# An antibody Fv against a tail assembly chaperone

The target, a tail assembly chaperone: MSAIDKIKDHYNALDNATPKVVEEWGLTIYKQPINLEKKGRLFKKMEIDAIEGLAYVLIELALDEQGKNLFTLEHKMHLMKKADPDLVSEVATWLMQTPSKKDIKKK

The starting Fv, with heavy (HC) and light (LC) chains each numbered sequentially: VH: QVQLVESGGGVVQPGRSLRLSCAASGFTFGFAADHWVRQTTGKGLEWVAIIFFGGSYKYYADSVKGRLTISRDNSKNTLYLQMNSLRVEDTALYYCARKEILLHEPPRLREIWGQGTMVTVSS VL: DIQMTQSPSTLSASVGDRVTITCRASQSIDNTLAWYQQKPGKAPNLLIYKASSLQSGVPSRFSGSGSGTEFTLTISSLQPDDFATYYCQQFDDGYTFGQGTRVEIK

In silico complex, binder last:
Amino acid sequence: MSAIDKIKDHYNALDNATPKVVEEWGLTIYKQPINLEKKGRLFKKMEIDAIEGLAYVLIELALDEQGKNLFTLEHKMHLMKKADPDLVSEVATWLMQTPSKKDIKKK
Amino acid sequence: QVQLVESGGGVVQPGRSLRLSCAASGFTFGFAADHWVRQTTGKGLEWVAIIFFGGSYKYYADSVKGRLTISRDNSKNTLYLQMNSLRVEDTALYYCARKEILLHEPPRLREIWGQGTMVTVSS
Amino acid sequence: DIQMTQSPSTLSASVGDRVTITCRASQSIDNTLAWYQQKPGKAPNLLIYKASSLQSGVPSRFSGSGSGTEFTLTISSLQPDDFATYYCQQFDDGYTFGQGTRVEIK
Repeated sequence: MSAIDKIKDHYNALDNATPKVVEEWGLTIYKQPINLEKKGRLFKKMEIDAIEGLAYVLIELALDEQGKNLFTLEHKMHLMKKADPDLVSEVATWLMQTPSKKDIKKK
Repeated sequence: QVQLVESGGGVVQPGRSLRLSCAASGFTFGFAADHWVRQTTGKGLEWVAIIFFGGSYKYYADSVKGRLTISRDNSKNTLYLQMNSLRVEDTALYYCARKEILLHEPPRLREIWGQGTMVTVSS
Repeated sequence: DIQMTQSPSTLSASVGDRVTITCRASQSIDNTLAWYQQKPGKAPNLLIYKASSLQSGVPSRFSGSGSGTEFTLTISSLQPDDFATYYCQQFDDGYTFGQGTRVEIK
């Protein structure tokens, strides 16, 4: 099994109820429930500008423990220019993942 | 390095069904969306459908809604186009294409196209 | 669907000529327009993204301009390798292509 296969399996197995701990930022990030219209808009933003689109993924989908948005538009430039781009990409990938295997069965 | 190969084209009568496949070899790091695009001599390129993120998220051109269905089998890394109630105007060379957002070496867009599979719908 | 009107349909030109192809959208699409080149028997190849951003490996004689509803692809000095069909595509709402422009040798 290639490392790429393990990465795909890891992302597919992530549960919406399980938060993501980002030690580098000192944050625990909760995932907003899946919304097809929002995912489409976010992909469109990434088509236009990949770096900016990734920042919008965090701004729109990342929640704190209380279900409040963790990032705002005031954070956009920091996410684009100062934050570790590999970490931003990792978190955005996690936030955009398809729901659990249970949700896949529902079609 | 991703390569795309279409198959399943052929000659069929109007009203029949056909299933196209697009096998991908290789991996995408990051976000991808897969497209079907068809081409005729008279009309050129026509976008058909898109599917995102392992298959739960799909859009169709108005001309094909209700008759053509895009889907993806992630375990086989294969994109499908189910074509029902085929019409003569569906005659075309069908391409699959992948639009990737590469996440390393500043994030950027890349497109990868197959070579196409021919569908002919005639009496 | 957003309509894309491309002109001319066919263009005859000589090597060294400046070639201009236009594309008009039925509504404003800001800069969400791409240009593709397609040679006979080959899949389309992306040349220009977001109206004016040249893709890696595309010769600098290609350029794109415009925003809103009107867009132009320019080949500053046509080369033998540039005889092909060119398509614009909007990606603001859906992914509609123009009808294409075939550039032929005079």

All structures and outcomes here are computed predictions, not experimental measurements.

## CDR-H2 and the CDR3 loops

Problem: HC F53 grazes target T98, and LC D92 grazes target K44. Do HC F53Y and LC D92N undermine what the starting design does well?

Solution: No, predicted binding keeps pace. Y53 brushes target M96, Q97 and T98, and N92 still grazes K44. These contacts seem too faint to matter. The starting design remains the current lead.

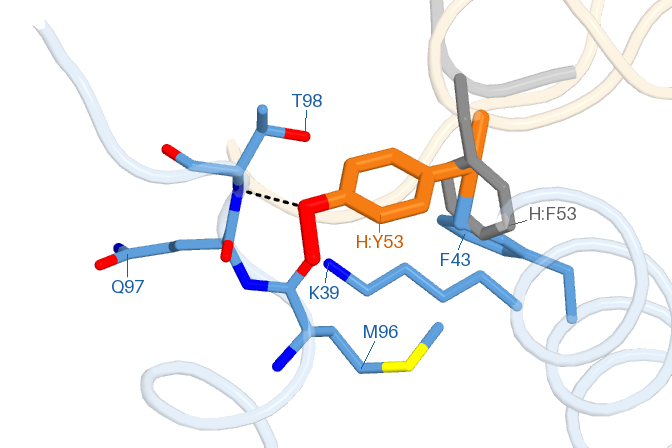
HC F53Y near target M96, Q97 and T98, with the old side chain gray, the new orange and target residues blue. Here and below, any dashes link polar atoms that lie close in one sampled model; the text follows the consensus of the predictions, so the two can differ.

Problem: HC E105 has no steady target contact. Does HC E105D make the binder less effective?

Solution: No, it is predicted to be about equally effective. D105 sits near the like-charged target D86, and HC P107 loses target A50, apparently at little cost. The lead stays.

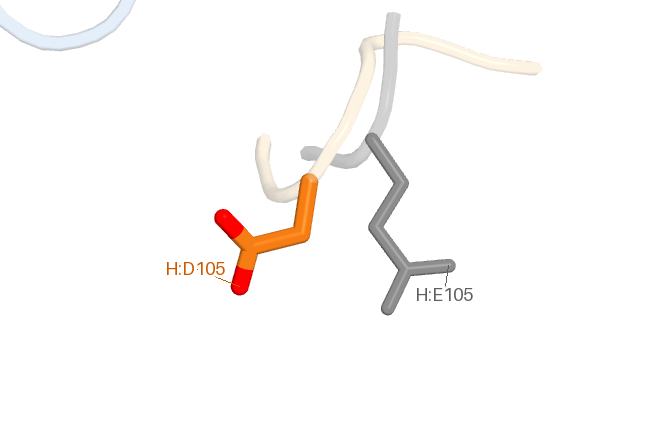
HC E105D, with no target residue close enough to draw.

## Around target F43 and E47

Problem: HC F31 and I101 both rest on target F43 and M46, and F31 also reaches M96. HC F27 has no steady contact. With HC F27R, F31Y and I101P, is binding tighter or looser?

Solution: Far looser, the prediction says, so the lead stands. No reliable pose emerges. Proline may distort CDR-H3, though any of the three could contribute.

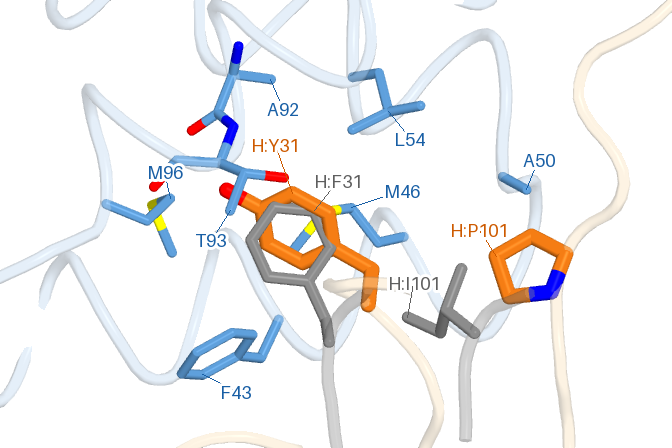
HC F31Y and I101P near target F43, M46 and M96.

Problem: Alongside HC I101's hydrophobic contacts, LC K50 and F91 hydrogen-bond to target I48 and K44, respectively. Do HC I101D, LC K50V and LC F91E improve, impair or maintain binding?

Solution: They likely impair it severely and are dropped. The pose is uncertain, but two new acids near target E47 and a hydrophobic patch could be costly.

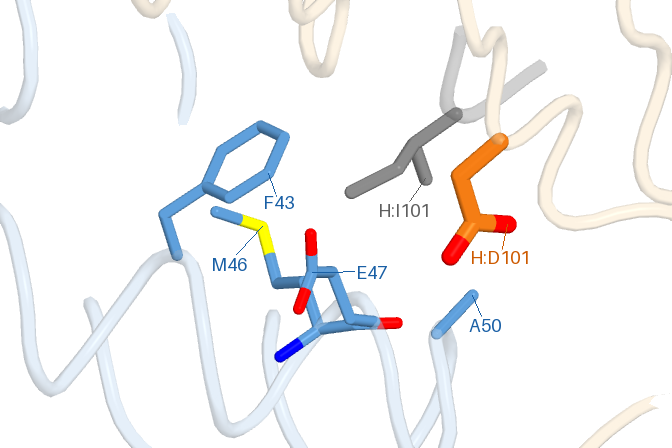
HC I101D overlaid on the earlier pose, near target F43, M46 and E47.

Problem: HC Y57 lies against target G40, HC I101 covers F43 and M46, and LC Y95 hydrogen-bonds to target E47. Would HC Y57F, HC I101R and LC Y95R outcompete the current lead?

Solution: No, this design is predicted to lose badly and is set aside. With no dependable pose, one guess is that the arginines disrupt packing more than E47's charge can repay.

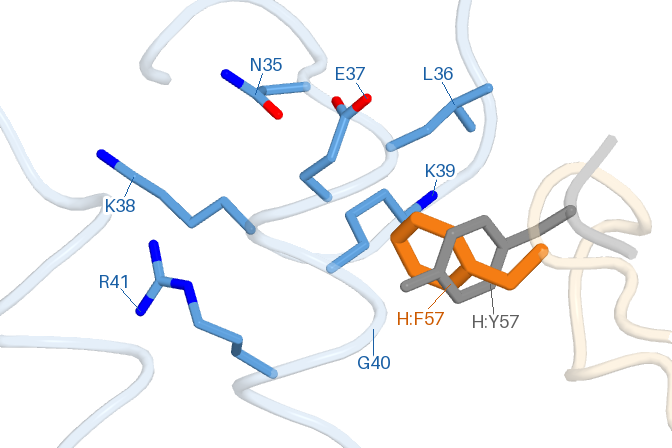
HC Y57F overlaid on the earlier pose, near target K39 and G40.

Problem: HC P107 sits against target A50, I51 and L54. LC Y49 presses on target E47 and hydrogen-bonds to its backbone. Are HC P107L and LC Y49R bad news for binding?

Solution: No, the predicted news is neutral, and the lead holds. L107 only skims A50, but R49 keeps the hydrogen bond and LC F91 picks up target I48. Gains and losses may cancel.

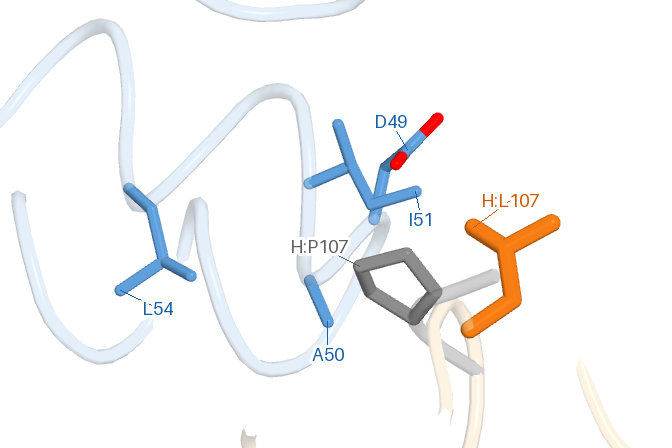
HC P107L near target A50, I51 and L54.

Problem: HC F27 makes no lasting contact, while HC I101 covers target F43 and M46. Do HC F27M and I101Y undermine the current lead?

Solution: Yes, predicted binding falls, and neither is kept. The pose is unresolved. Tyrosine may be too bulky for the space isoleucine fills.

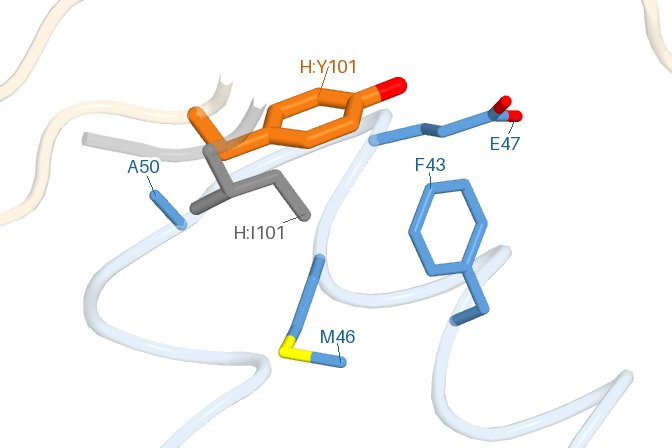
HC I101Y overlaid on the earlier pose, near target F43 and M46.

Problem: HC F29 also lacks a steady contact. Does pairing HC F29W with I101R, at that same F43 and M46 patch, make the binder less effective?

Solution: Yes, far less effective by prediction, with no trustworthy pose. The lead stays. Every design replacing I101 has lost, suggesting a need for compact hydrophobic packing, though none changes it alone.

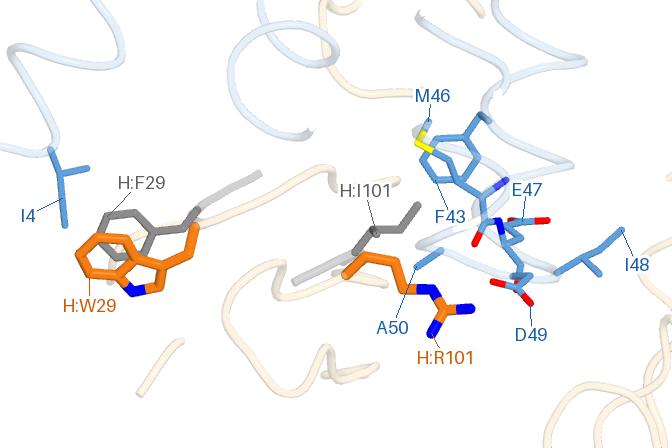
HC I101R and F29W overlaid on the earlier pose, with target F43, M46 and E47.

## Along the target's K39 to A50 stretch

Problem: HC F52 contacts target F43, HC Y57 contacts target G40, and LC Y49 holds target E47. With HC F52Y, HC Y57H and LC Y49K, is binding tighter or looser?

Solution: Tighter, as modelled, and this becomes the current lead. Y52 spans G40 and F43, H57 meets target E37, and LC F91 gains target I48. K49 merely grazes E47 and I48, and LC K50 loses its hydrogen bond. Broader packing may help, but no substitution can take sole credit.

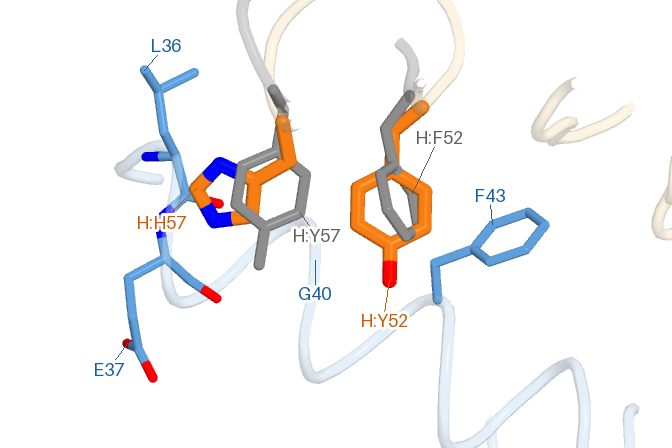
HC Y57H and F52Y near target E37, G40 and F43, with the old binder overlaid on the new pose.

Problem: HC A33 nestles against target F43, and HC L109 brushes target E47 and A50. Do HC A33G and L109R improve, impair or maintain binding?

Solution: They likely impair it greatly and are discarded. No pose is convincing. Glycine removes a methyl group beside F43, and arginine may crowd position 109.

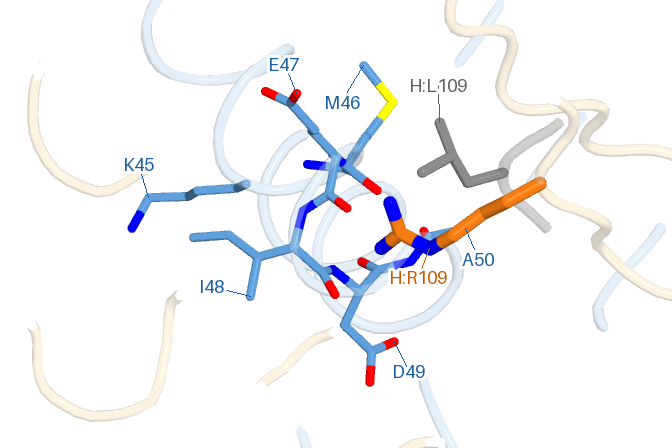
HC L109R overlaid on the earlier pose, near target E47 and A50.

Problem: HC F53 now grazes target K39, and HC L109 brushes target E47 and A50. Would HC F53D with L109N outcompete the current lead?

Solution: Yes, it is predicted to, and it takes over. D53 forms a salt bridge with K39, while N109 hydrogen-bonds to the backbone of target M46, E47 and A50. Together these plausibly outweigh losses that include HC K99's salt bridge to E47.

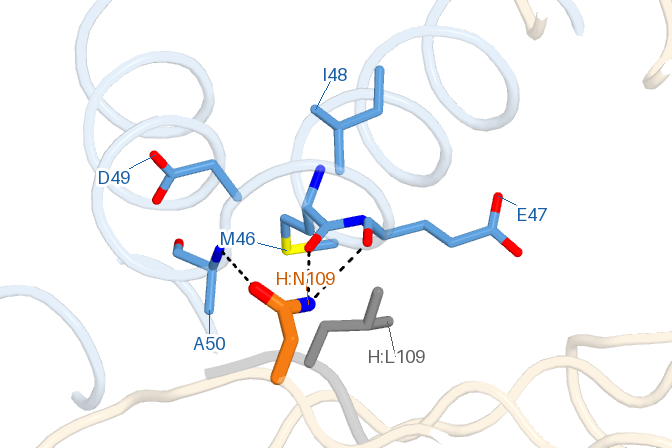
HC L109N beside target M46, E47 and A50.

Problem: HC R108 skims target A50, and LC D93 skims target K44. Are HC R108A and LC D93Y bad news for binding?

Solution: Yes, predicted binding suffers, so the lead holds. A108 still skims A50, Y93 has no steady contact, and LC K49 loses a hydrogen bond to target I48. Removing an acid near K44 may also hurt, although HC K99 regains its salt bridge.

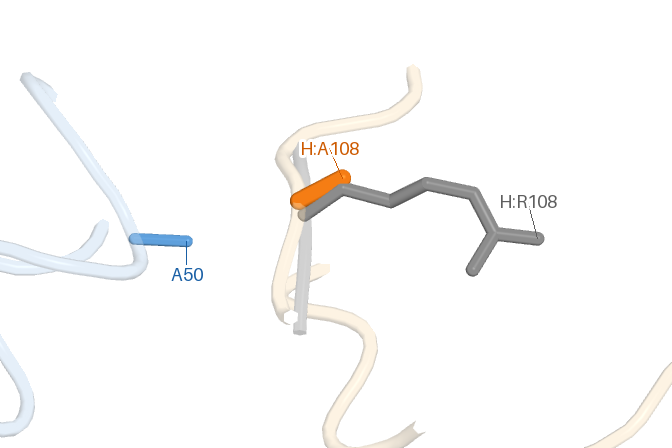
HC R108A near target A50.

## The heavy-chain loops

Problem: HC G26 and F27 have no steady contacts, and HC E105 now hydrogen-bonds through its backbone to target D86. Do HC G26S, F27E and E105H undermine the current lead?

Solution: Yes, sharply, according to the prediction, and all are dropped. H105 keeps that bond, and S26 and E27 gain no contacts. HC H35 and I101 lose target E47, but the contacts hardly explain so large a fall.

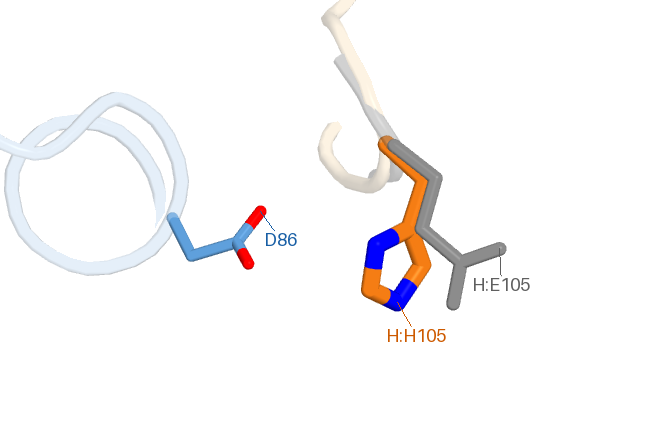
HC E105H beside target D86.

Problem: HC G54 makes no lasting target contact. Does HC G54D make the binder less effective?

Solution: No, it is predicted to be more effective and becomes the current lead. D54 forms a salt bridge with target K39, the likely source of the gain. HC F31 also regains target M96, while several contacts with target E47 fade.

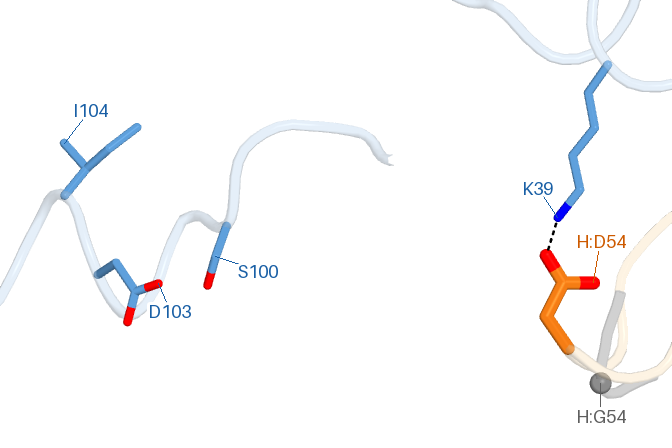
HC G54D beside target K39.

Problem: HC F31 covers target F43, M46 and M96, HC Y52 covers G40 and F43, and HC N109 hydrogen-bonds to the target backbone. With HC F31Y, Y52F and N109Y, is binding tighter or looser?

Solution: Looser, as modelled, so the lead stays. Y31 and F52 keep their predecessors' contacts, but Y109 only brushes target E47 and A50. Losing asparagine's hydrogen bonds is the likeliest cause.

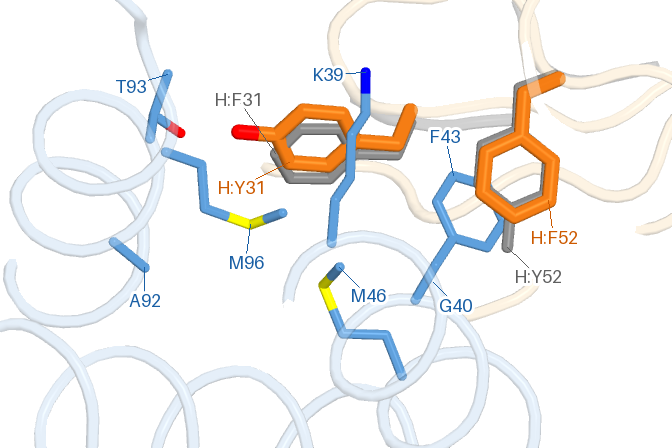
HC F31Y and Y52F near target G40, F43, M46 and M96.

## What this target wants

The best design carries HC F52Y, F53D, G54D, Y57H and L109N, plus LC Y49K. It is predicted to bind far better than the start, in a confidently modelled pose.

Its sequence: VH: QVQLVESGGGVVQPGRSLRLSCAASGFTFGFAADHWVRQTTGKGLEWVAIIYDDGSHKYYADSVKGRLTISRDNSKNTLYLQMNSLRVEDTALYYCARKEILLHEPPRNREIWGQGTMVTVSS VL: DIQMTQSPSTLSASVGDRVTITCRASQSIDNTLAWYQQKPGKAPNLLIKKASSLQSGVPSRFSGSGSGTEFTLTISSLQPDDFATYYCQQFDDGYTFGQGTRVEIK

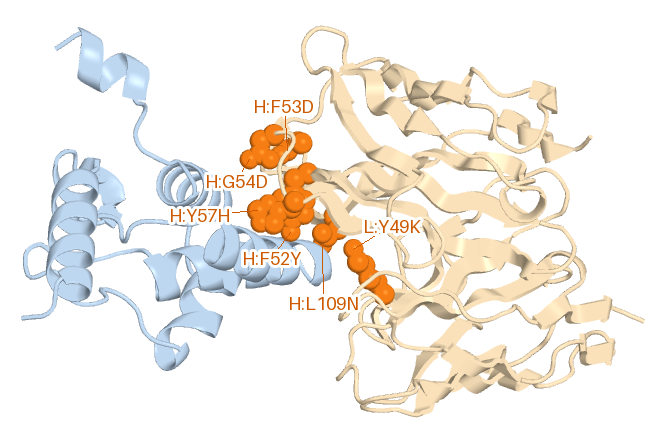
The final complex, with the target pale blue, the binder pale orange and substituted side chains as orange spheres.

The predictions favor hydrophobic cover for target F43 and M46: aromatics at HC 31 and 52, alanine at HC 33 and isoleucine at HC 101. They favor an acid facing target K39, best supported by HC G54D, the only gain from a lone substitution. At HC 109, they favor asparagine's small amide, which can hydrogen-bond to the target backbone. LC F91 and Y95 hold target K44 and E47, while LC K50 pairs with target D49.

They argue against charge, proline or extra bulk at HC 101, large side chains at HC 109, and replacing LC F91 or Y95 with charged residues. Those cautions all come from combined substitutions, so each remains an inference.